# Designing a minibinder against PqqD

The target is coenzyme PQQ synthesis protein D (PqqD) from Bacteroides.

Target sequence: MRQKEDLVLRKVGKQYLIVDTRDGRTDMSDVYCMNESAAMIWKKIGERECSIQEIAEWLCGEYDVDIDVALKDVEKQIDEWRKFGLIE

Starting binder: QRLVLANSKDLPFRPAVELLAREPGGRRTYRYILEEGRRVYTLEATVPDLDTFFDLADRFAREVEAQ

Backbone model:
């Protein structure tokens, strides 16, 4: 899985916003936002290409969560981002 | 700590960023809208670029959140 190019994550207060920097467009009336935990996953994907299994295992090191739960949560998160057009 | 993932579909009010005007000299006027508690807060600023605006929006949001 891979993030679409020219997307930048910006922290605004407690929220993290996805900013599309392509072609100089700066009108963003419908921004996609997420909390810090979701943003950590987004950043991890951007560091290098990762499998759902690798992300889930990493989350178990960062959070008090069982691997089965983490796998389900990551799959759901990735599916949502794909449906919204953020991940190829 | 516990894992909780929250995204746009999970939020009762989506923050908004709007471009209001393009000013002489290439500056732009943006508006950032957020809800905290029962109030909606608005920041408007004329800035040289979007990055500068988001820096202001982050400071603004932190102040609102600290109330």
């Amino acid at each position: 899985m891979r993030q679409k190019e020219d997307l930048v994550l910006r922290k605004v207060g407690k929220q993290y916003l996805i900013v599309d920097t392509r072609d100089g467009r700066t009108d963003m009336s419908d921004v996609y936002c997420m909390n810090e935990s979701a943003a950590m996953i987004w950043k991890k994907i951007g560091e290098r290409e990762c499998s759902i299994q690798e992300i889930a295992e990493w989350l178990c090191g960062e959070y008090d969560v069982d691997i089965d739960v983490a796998l389900k949560d990551v799959e759901k998160q990735i599916d949502e981002w794909r449906k919204f057009g953020l991940i190829e | 700590q516990r894992l909780v993932l929250a995204n746009s579909k999970d939020l009762p009010f989506r923050p908004a960023v709007e471009l209001l005007a393009r000013e002489p000299g290439g500056r732009r006027t943006y508006r950032y809208i957020l809800e905290e508690g029962r109030r909606v807060y608005t920041l408007e600023a004329t800035v040289p670029d979007l990055d500068t605006f988001f820096d202001l929006a982050d400071r603004f949001a932190r102040e609102v959140e600290a109330q």

Every structure here is predicted, and every verdict on binding is computed from those structures rather than measured.

## S to M at position 8

Problem: How does a longer, nonpolar side chain fare in the binder's N-terminal loop?

Solution: It is predicted to weaken binding and is dropped. M8 keeps the backbone hydrogen bond with target C33 and rests against that residue, but loses the side-chain bond to it and the packing against target Y32. The missing hydroxyl may contribute, as may bonds lost elsewhere to target M28, S29 and E80.

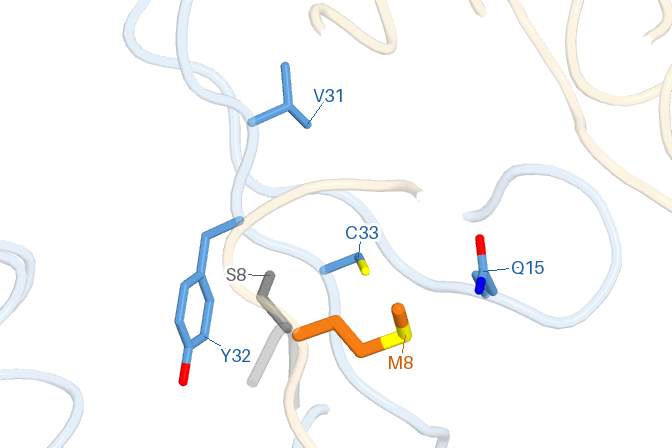
S to M at position 8, with the old side chain gray, the new one orange, and target residues including Y32 and C33 blue. The close-ups each come from a single predicted structure, whose polar contacts are dashed; the text follows the consensus of the predictions, so the two can differ.

## V to D at position 4

Problem: What does a negative charge do at this loop position?

Solution: Predicted binding is about unchanged, so V4 stays. Either residue hydrogen-bonds to target N35 through its backbone, which probably makes the side chain secondary.

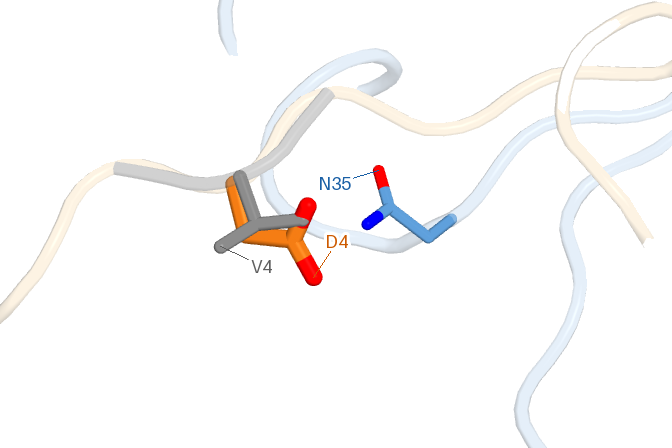
V to D at position 4, beside target N35.

## F to M at position 13

Problem: Does trading this loop's aromatic ring for a flexible chain matter?

Solution: The variant comes out about level in the prediction and is not kept. Neither residue touches the target consistently, which may explain the tolerance.

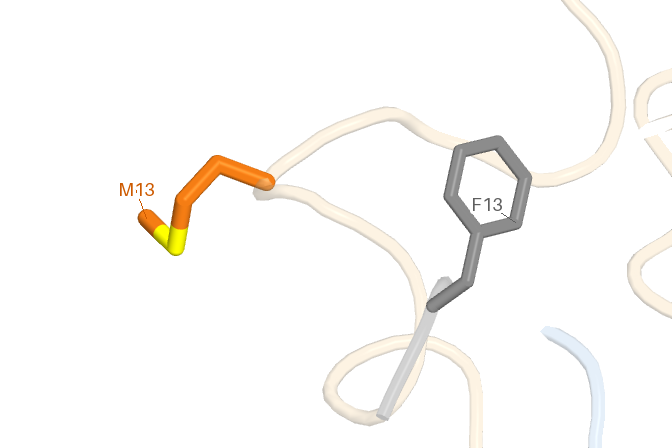
F to M at position 13, with the old binder overlaid on the new pose and no target residue near enough to draw.

## P to I at position 15

Problem: What follows from replacing this proline in the binder's first strand?

Solution: The variant is predicted to bind more tightly and becomes the working design. P15 touches only target C33, whereas I15 also packs against L17 and forms a backbone hydrogen bond with V31. Isoleucine supplies the backbone NH that proline lacks, so strand pairing and added nonpolar contact are both plausible causes.

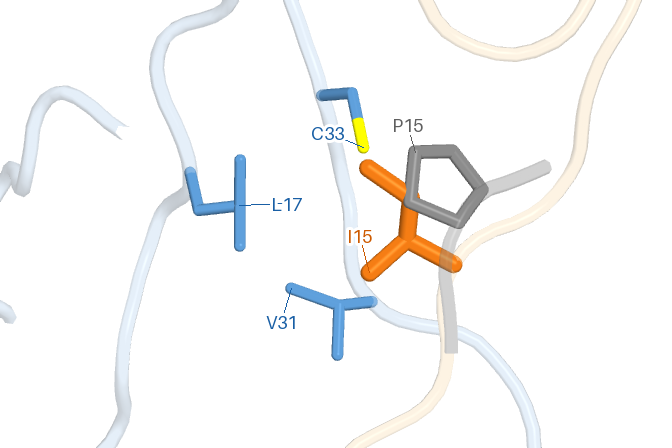
P to I at position 15, among target L17, V31 and C33.

## L to Y at position 5, L to I at position 11, E to K at position 65

Problem: How do two loop substitutions combine with a charge reversal in the helix?

Solution: They come out far behind in the prediction and are discarded. Y5 retains target S37, I41 and D73 but loses A38, while I11 adds target M34. K65 gives up the contacts of E65 with target G13 and K14. An awkwardly large ring and repulsion from K14 are possibilities that this variant cannot separate.

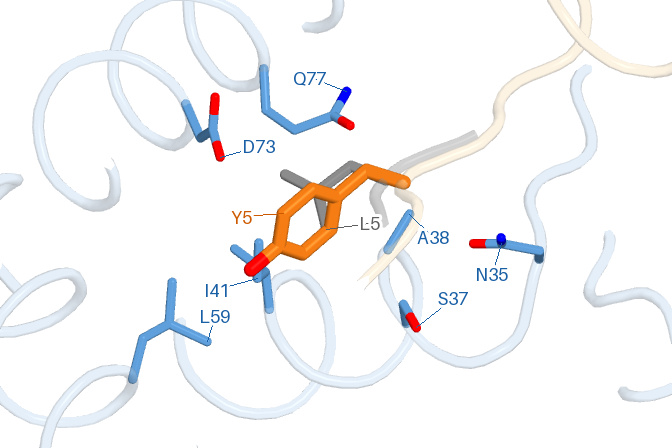
L to Y at position 5, near target S37, A38, I41 and D73.

## Q to H at position 1, V to A at position 17, F to Y at position 54

Problem: What happens when the binder's terminus, first strand and helix change together?

Solution: The result is inferior by the computed score and is set aside. H1 loses a hydrogen bond to target E62, A17 lets go of target M28 and V31, and Y54 loses target V12. Binder N7 also sheds three hydrogen bonds while gaining one, so the cost may be spread widely.

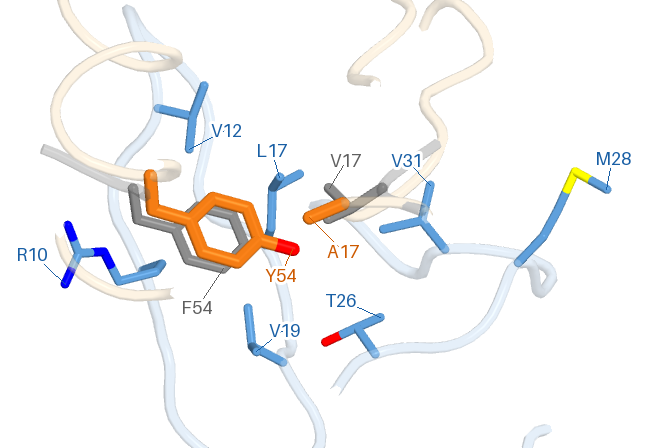
F to Y at position 54 and V to A at position 17, with target R10, V12, V19, M28 and V31.

## F to Q at position 54, D to E at position 55, D to N at position 58

Problem: How does the binder respond to three polar replacements along its helix?

Solution: It is predicted to bind far more weakly, and none is kept. In the working design, F54 packs against target R10, V12 and V19, D55 forms a salt bridge with R10, and D58 contacts V12 and G13. The variant cannot be placed reliably on the target, so blaming lost aromatic packing remains a guess.

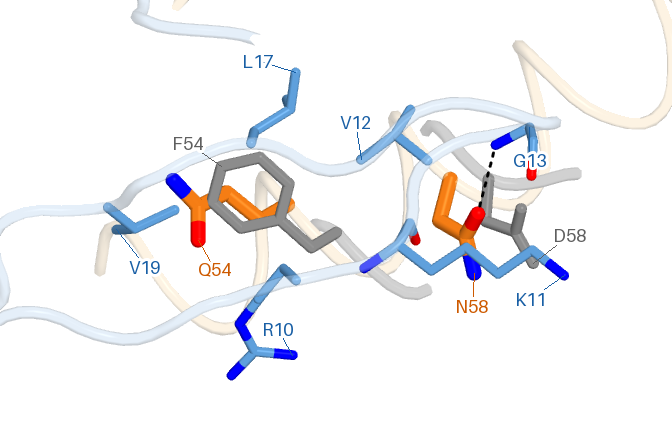
F to Q at position 54 and D to N at position 58, with target R10, V12, G13 and V19.

## L to V at position 11, F to I at position 13, R to F at position 62

Problem: What comes of two smaller loop residues and an aromatic one in the helix?

Solution: The variant comes out behind in the prediction and is dropped. V11 no longer reaches target C33, and I13 only grazes target Q15, suggesting that both are too short. F62 removes a like-charge pairing with target K11, but any benefit is outweighed.

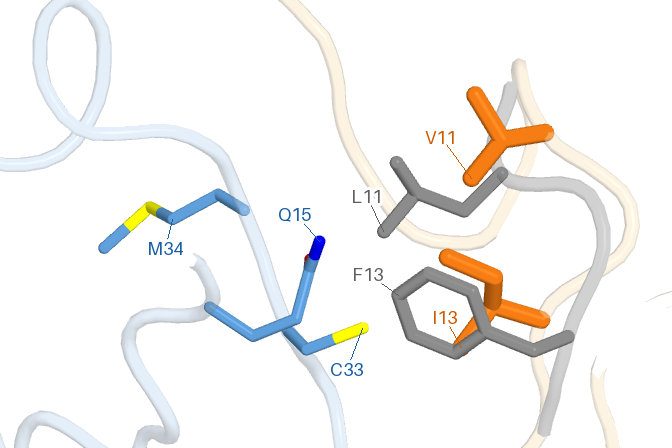
L to V at position 11 and F to I at position 13, near target Q15, C33 and M34.

## S to W at position 8, R to Q at position 28, A to M at position 61

Problem: What is the effect of bulkier loop and helix residues, plus a charge removed from the second strand?

Solution: The prediction hardly moves, so the working design stands. W8 adds packing against target D30 and F84 but lacks serine's side-chain bond to C33, perhaps an even trade. Q28 makes no lasting contact, and M61 touches target V12 just as A61 does.

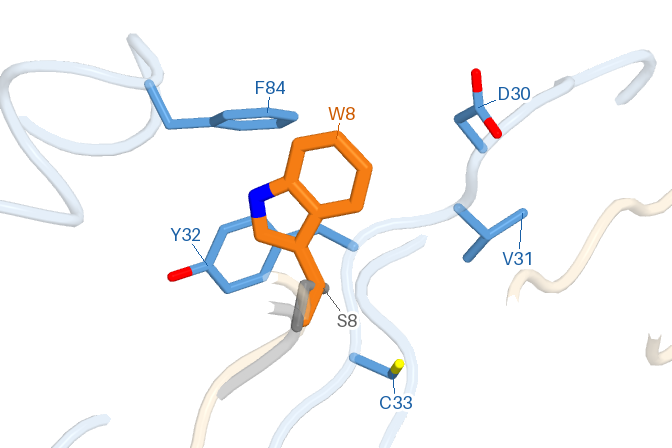
S to W at position 8, beside target D30, Y32, C33 and F84.

## A to T at position 6, L to W at position 11, D to E at position 51

Problem: How do larger side chains fare at two loop sites and one helix site?

Solution: They are predicted to weaken binding and are not adopted. T6 gains a hydrogen bond to target N35 and W11 reaches target Q15, but E51 loses the salt bridge to target R10. The longer acid may sit poorly, although no substitution is tested alone.

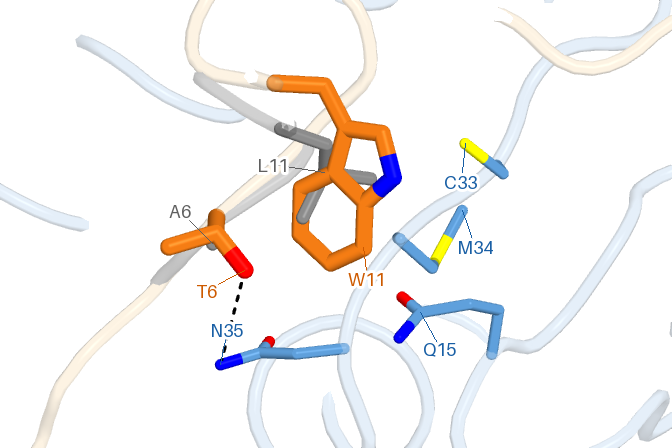
A to T at position 6 and L to W at position 11, with target Q15, C33 and N35.

## F to M at position 13, alongside I15

Problem: Does this loop substitution behave differently in the current working design?

Solution: Predicted binding again stays about the same, and F13 remains. Both side chains now rest against target Q15, a contact that apparently needs no ring.

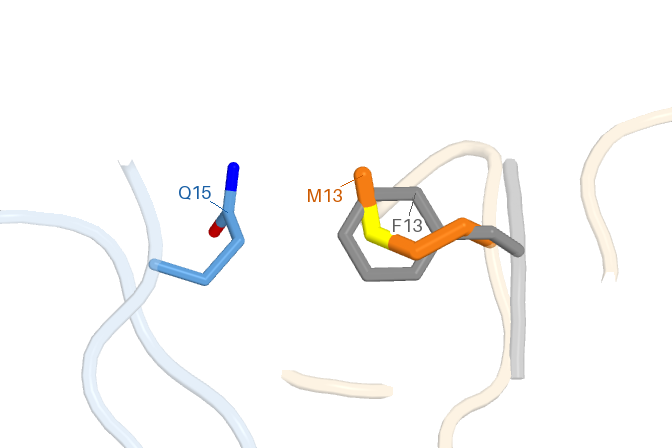
F to M at position 13, beside target Q15.

## V to D at position 17, L to N at position 19, D to W at position 58

Problem: What if the first strand becomes more polar and the helix gains a large ring?

Solution: The variant is far inferior by the computed score and is discarded. Beforehand, V17 contacts target M28 and V31, L19 brushes T26 and D27, and D58 hydrogen-bonds to the G13 backbone. Afterward, no dependable bound arrangement emerges, so contacts cannot identify the cause.

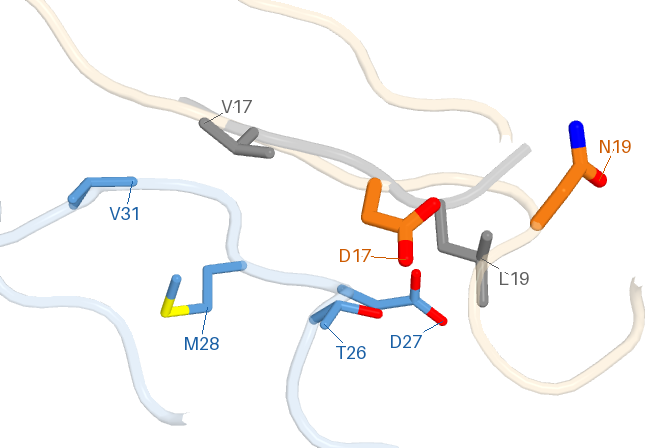
V to D at position 17 and L to N at position 19, overlaid on the earlier pose near target T26, D27, M28 and V31.

## S to R at position 8, F to M at position 13, E to G at position 23

Problem: How do two loop substitutions combine with removing an acid from the first strand?

Solution: They come out far ahead in the prediction, and all three enter the working design. R8 loses serine's side-chain bond to target C33 but keeps the backbone one, packs against Y32 and F84, and replaces binder K9 in a salt bridge with target E80. M13 bonds through its backbone to target Q15, while position 23 has no consistent contact either way.

Arginine's long, positively tipped side chain is the likeliest contributor, since M13 alone is neutral, but its effect is not separated from that of G23.

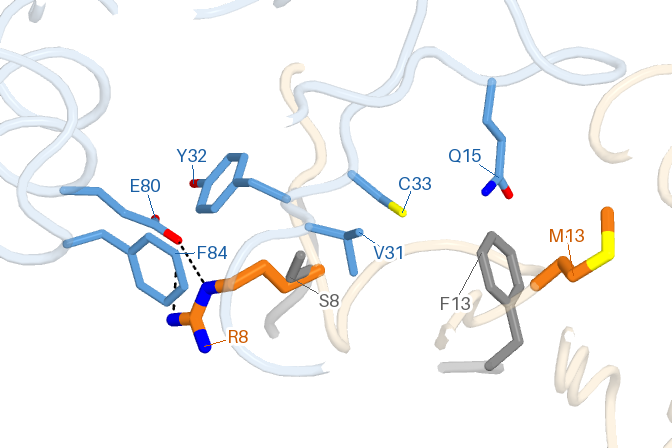
S to R at position 8 and F to M at position 13, with target Q15, Y32, C33, E80 and F84.

## F to N at position 54

Problem: What does a small amide do in place of this helix ring?

Solution: It is predicted to weaken binding greatly, so F54 stays. The ring packs against target V8, R10, L17 and V19, whereas N54 reaches only R10. Its new hydrogen bond there apparently cannot repay the lost hydrophobic contact.

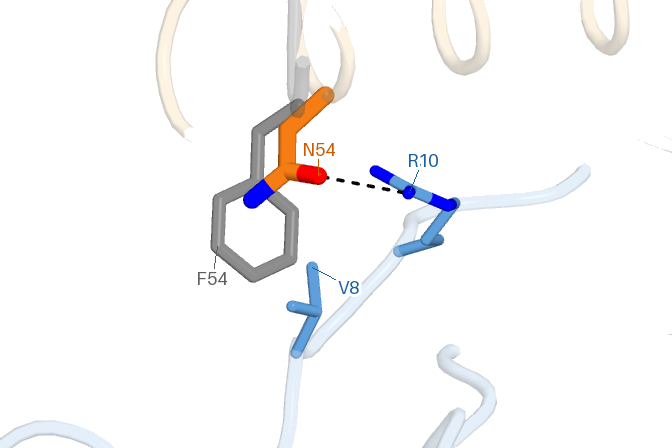
F to N at position 54, with the old binder overlaid on the new pose near target V8 and R10.

## A to K at position 6, V to T at position 17, R to A at position 62

Problem: What happens when the loop gains a charge, the first strand gains a hydroxyl and the helix loses a charge?

Solution: This variant falls far behind in the prediction and is dropped. K6 preserves the backbone bonds to target N35, and positions 17 and 62 only skim the target before and after. Binder L50 and F54 lose target V8, but the contacts do not clearly explain so large a decline.

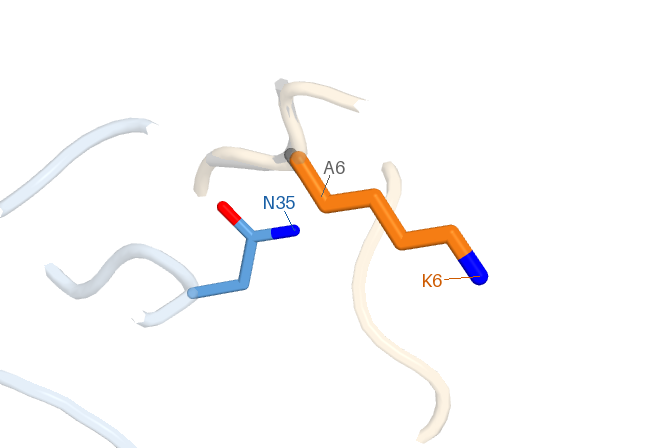
A to K at position 6, beside target N35.

## L to I at position 5, I to V at position 15, R to I at position 62

Problem: How do these beta-branched replacements fare across loop, strand and helix?

Solution: The variant is predicted to bind more weakly and is not kept. I5 loses target S37 and Q77, V15 gains target L17 and V31, and position 62 remains marginal. Leucine's shape may fit better at position 5, though the substitutions are not isolated.

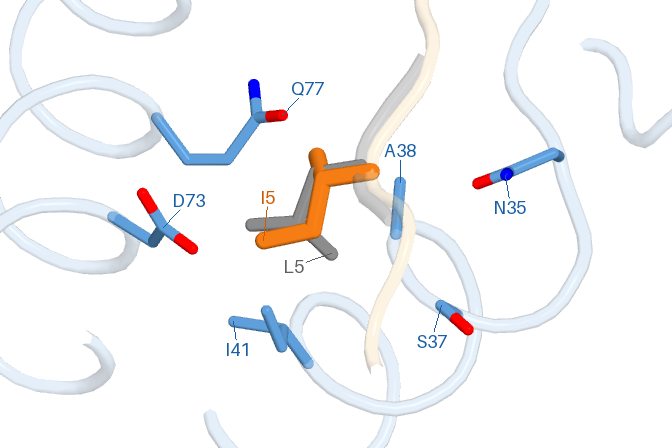
L to I at position 5, among target S37, A38, I41, D73 and Q77.

## The final design and what the predictions favor

The best design carries I15 together with R8, M13 and G23, and is predicted to bind far more tightly than the starting binder.

Final binder: QRLVLANRKDLPMRIAVELLARGPGGRRTYRYILEEGRRVYTLEATVPDLDTFFDLADRFAREVEAQ

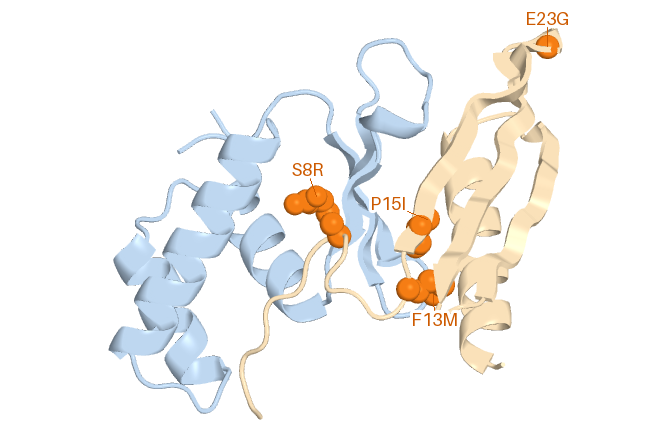
The final complex, with the target pale blue, the binder pale orange and the side chains that differ from the start as orange spheres.

The predictions favor a binder loop with leucines at positions 3 and 5, covering target L59, Y63, A38 and I41, and with L11 against target C33 and M34. Binder positions 4 and 6 hold target N35 through the backbone, while N7 hydrogen-bonds to target Y32 and Q77. At position 8, a long positive side chain appears to suit target E80 and the neighboring aromatic rings. Position 13 accepts either F or M.

In the first strand, the predictions prefer nonpolar isoleucine to proline at position 15. In the helix, they favor F54 on the hydrophobic patch of target V8, L17 and V19, with acidic D58 and E65 bonding to the target backbone at G13 and K14.

The clearest things to avoid are a small polar residue at position 54 and methionine at position 8. Combined substitutions also argue, less certainly, against reshaping L5, shortening L11, replacing V17 with a smaller or polar residue, or reversing the charge at position 65.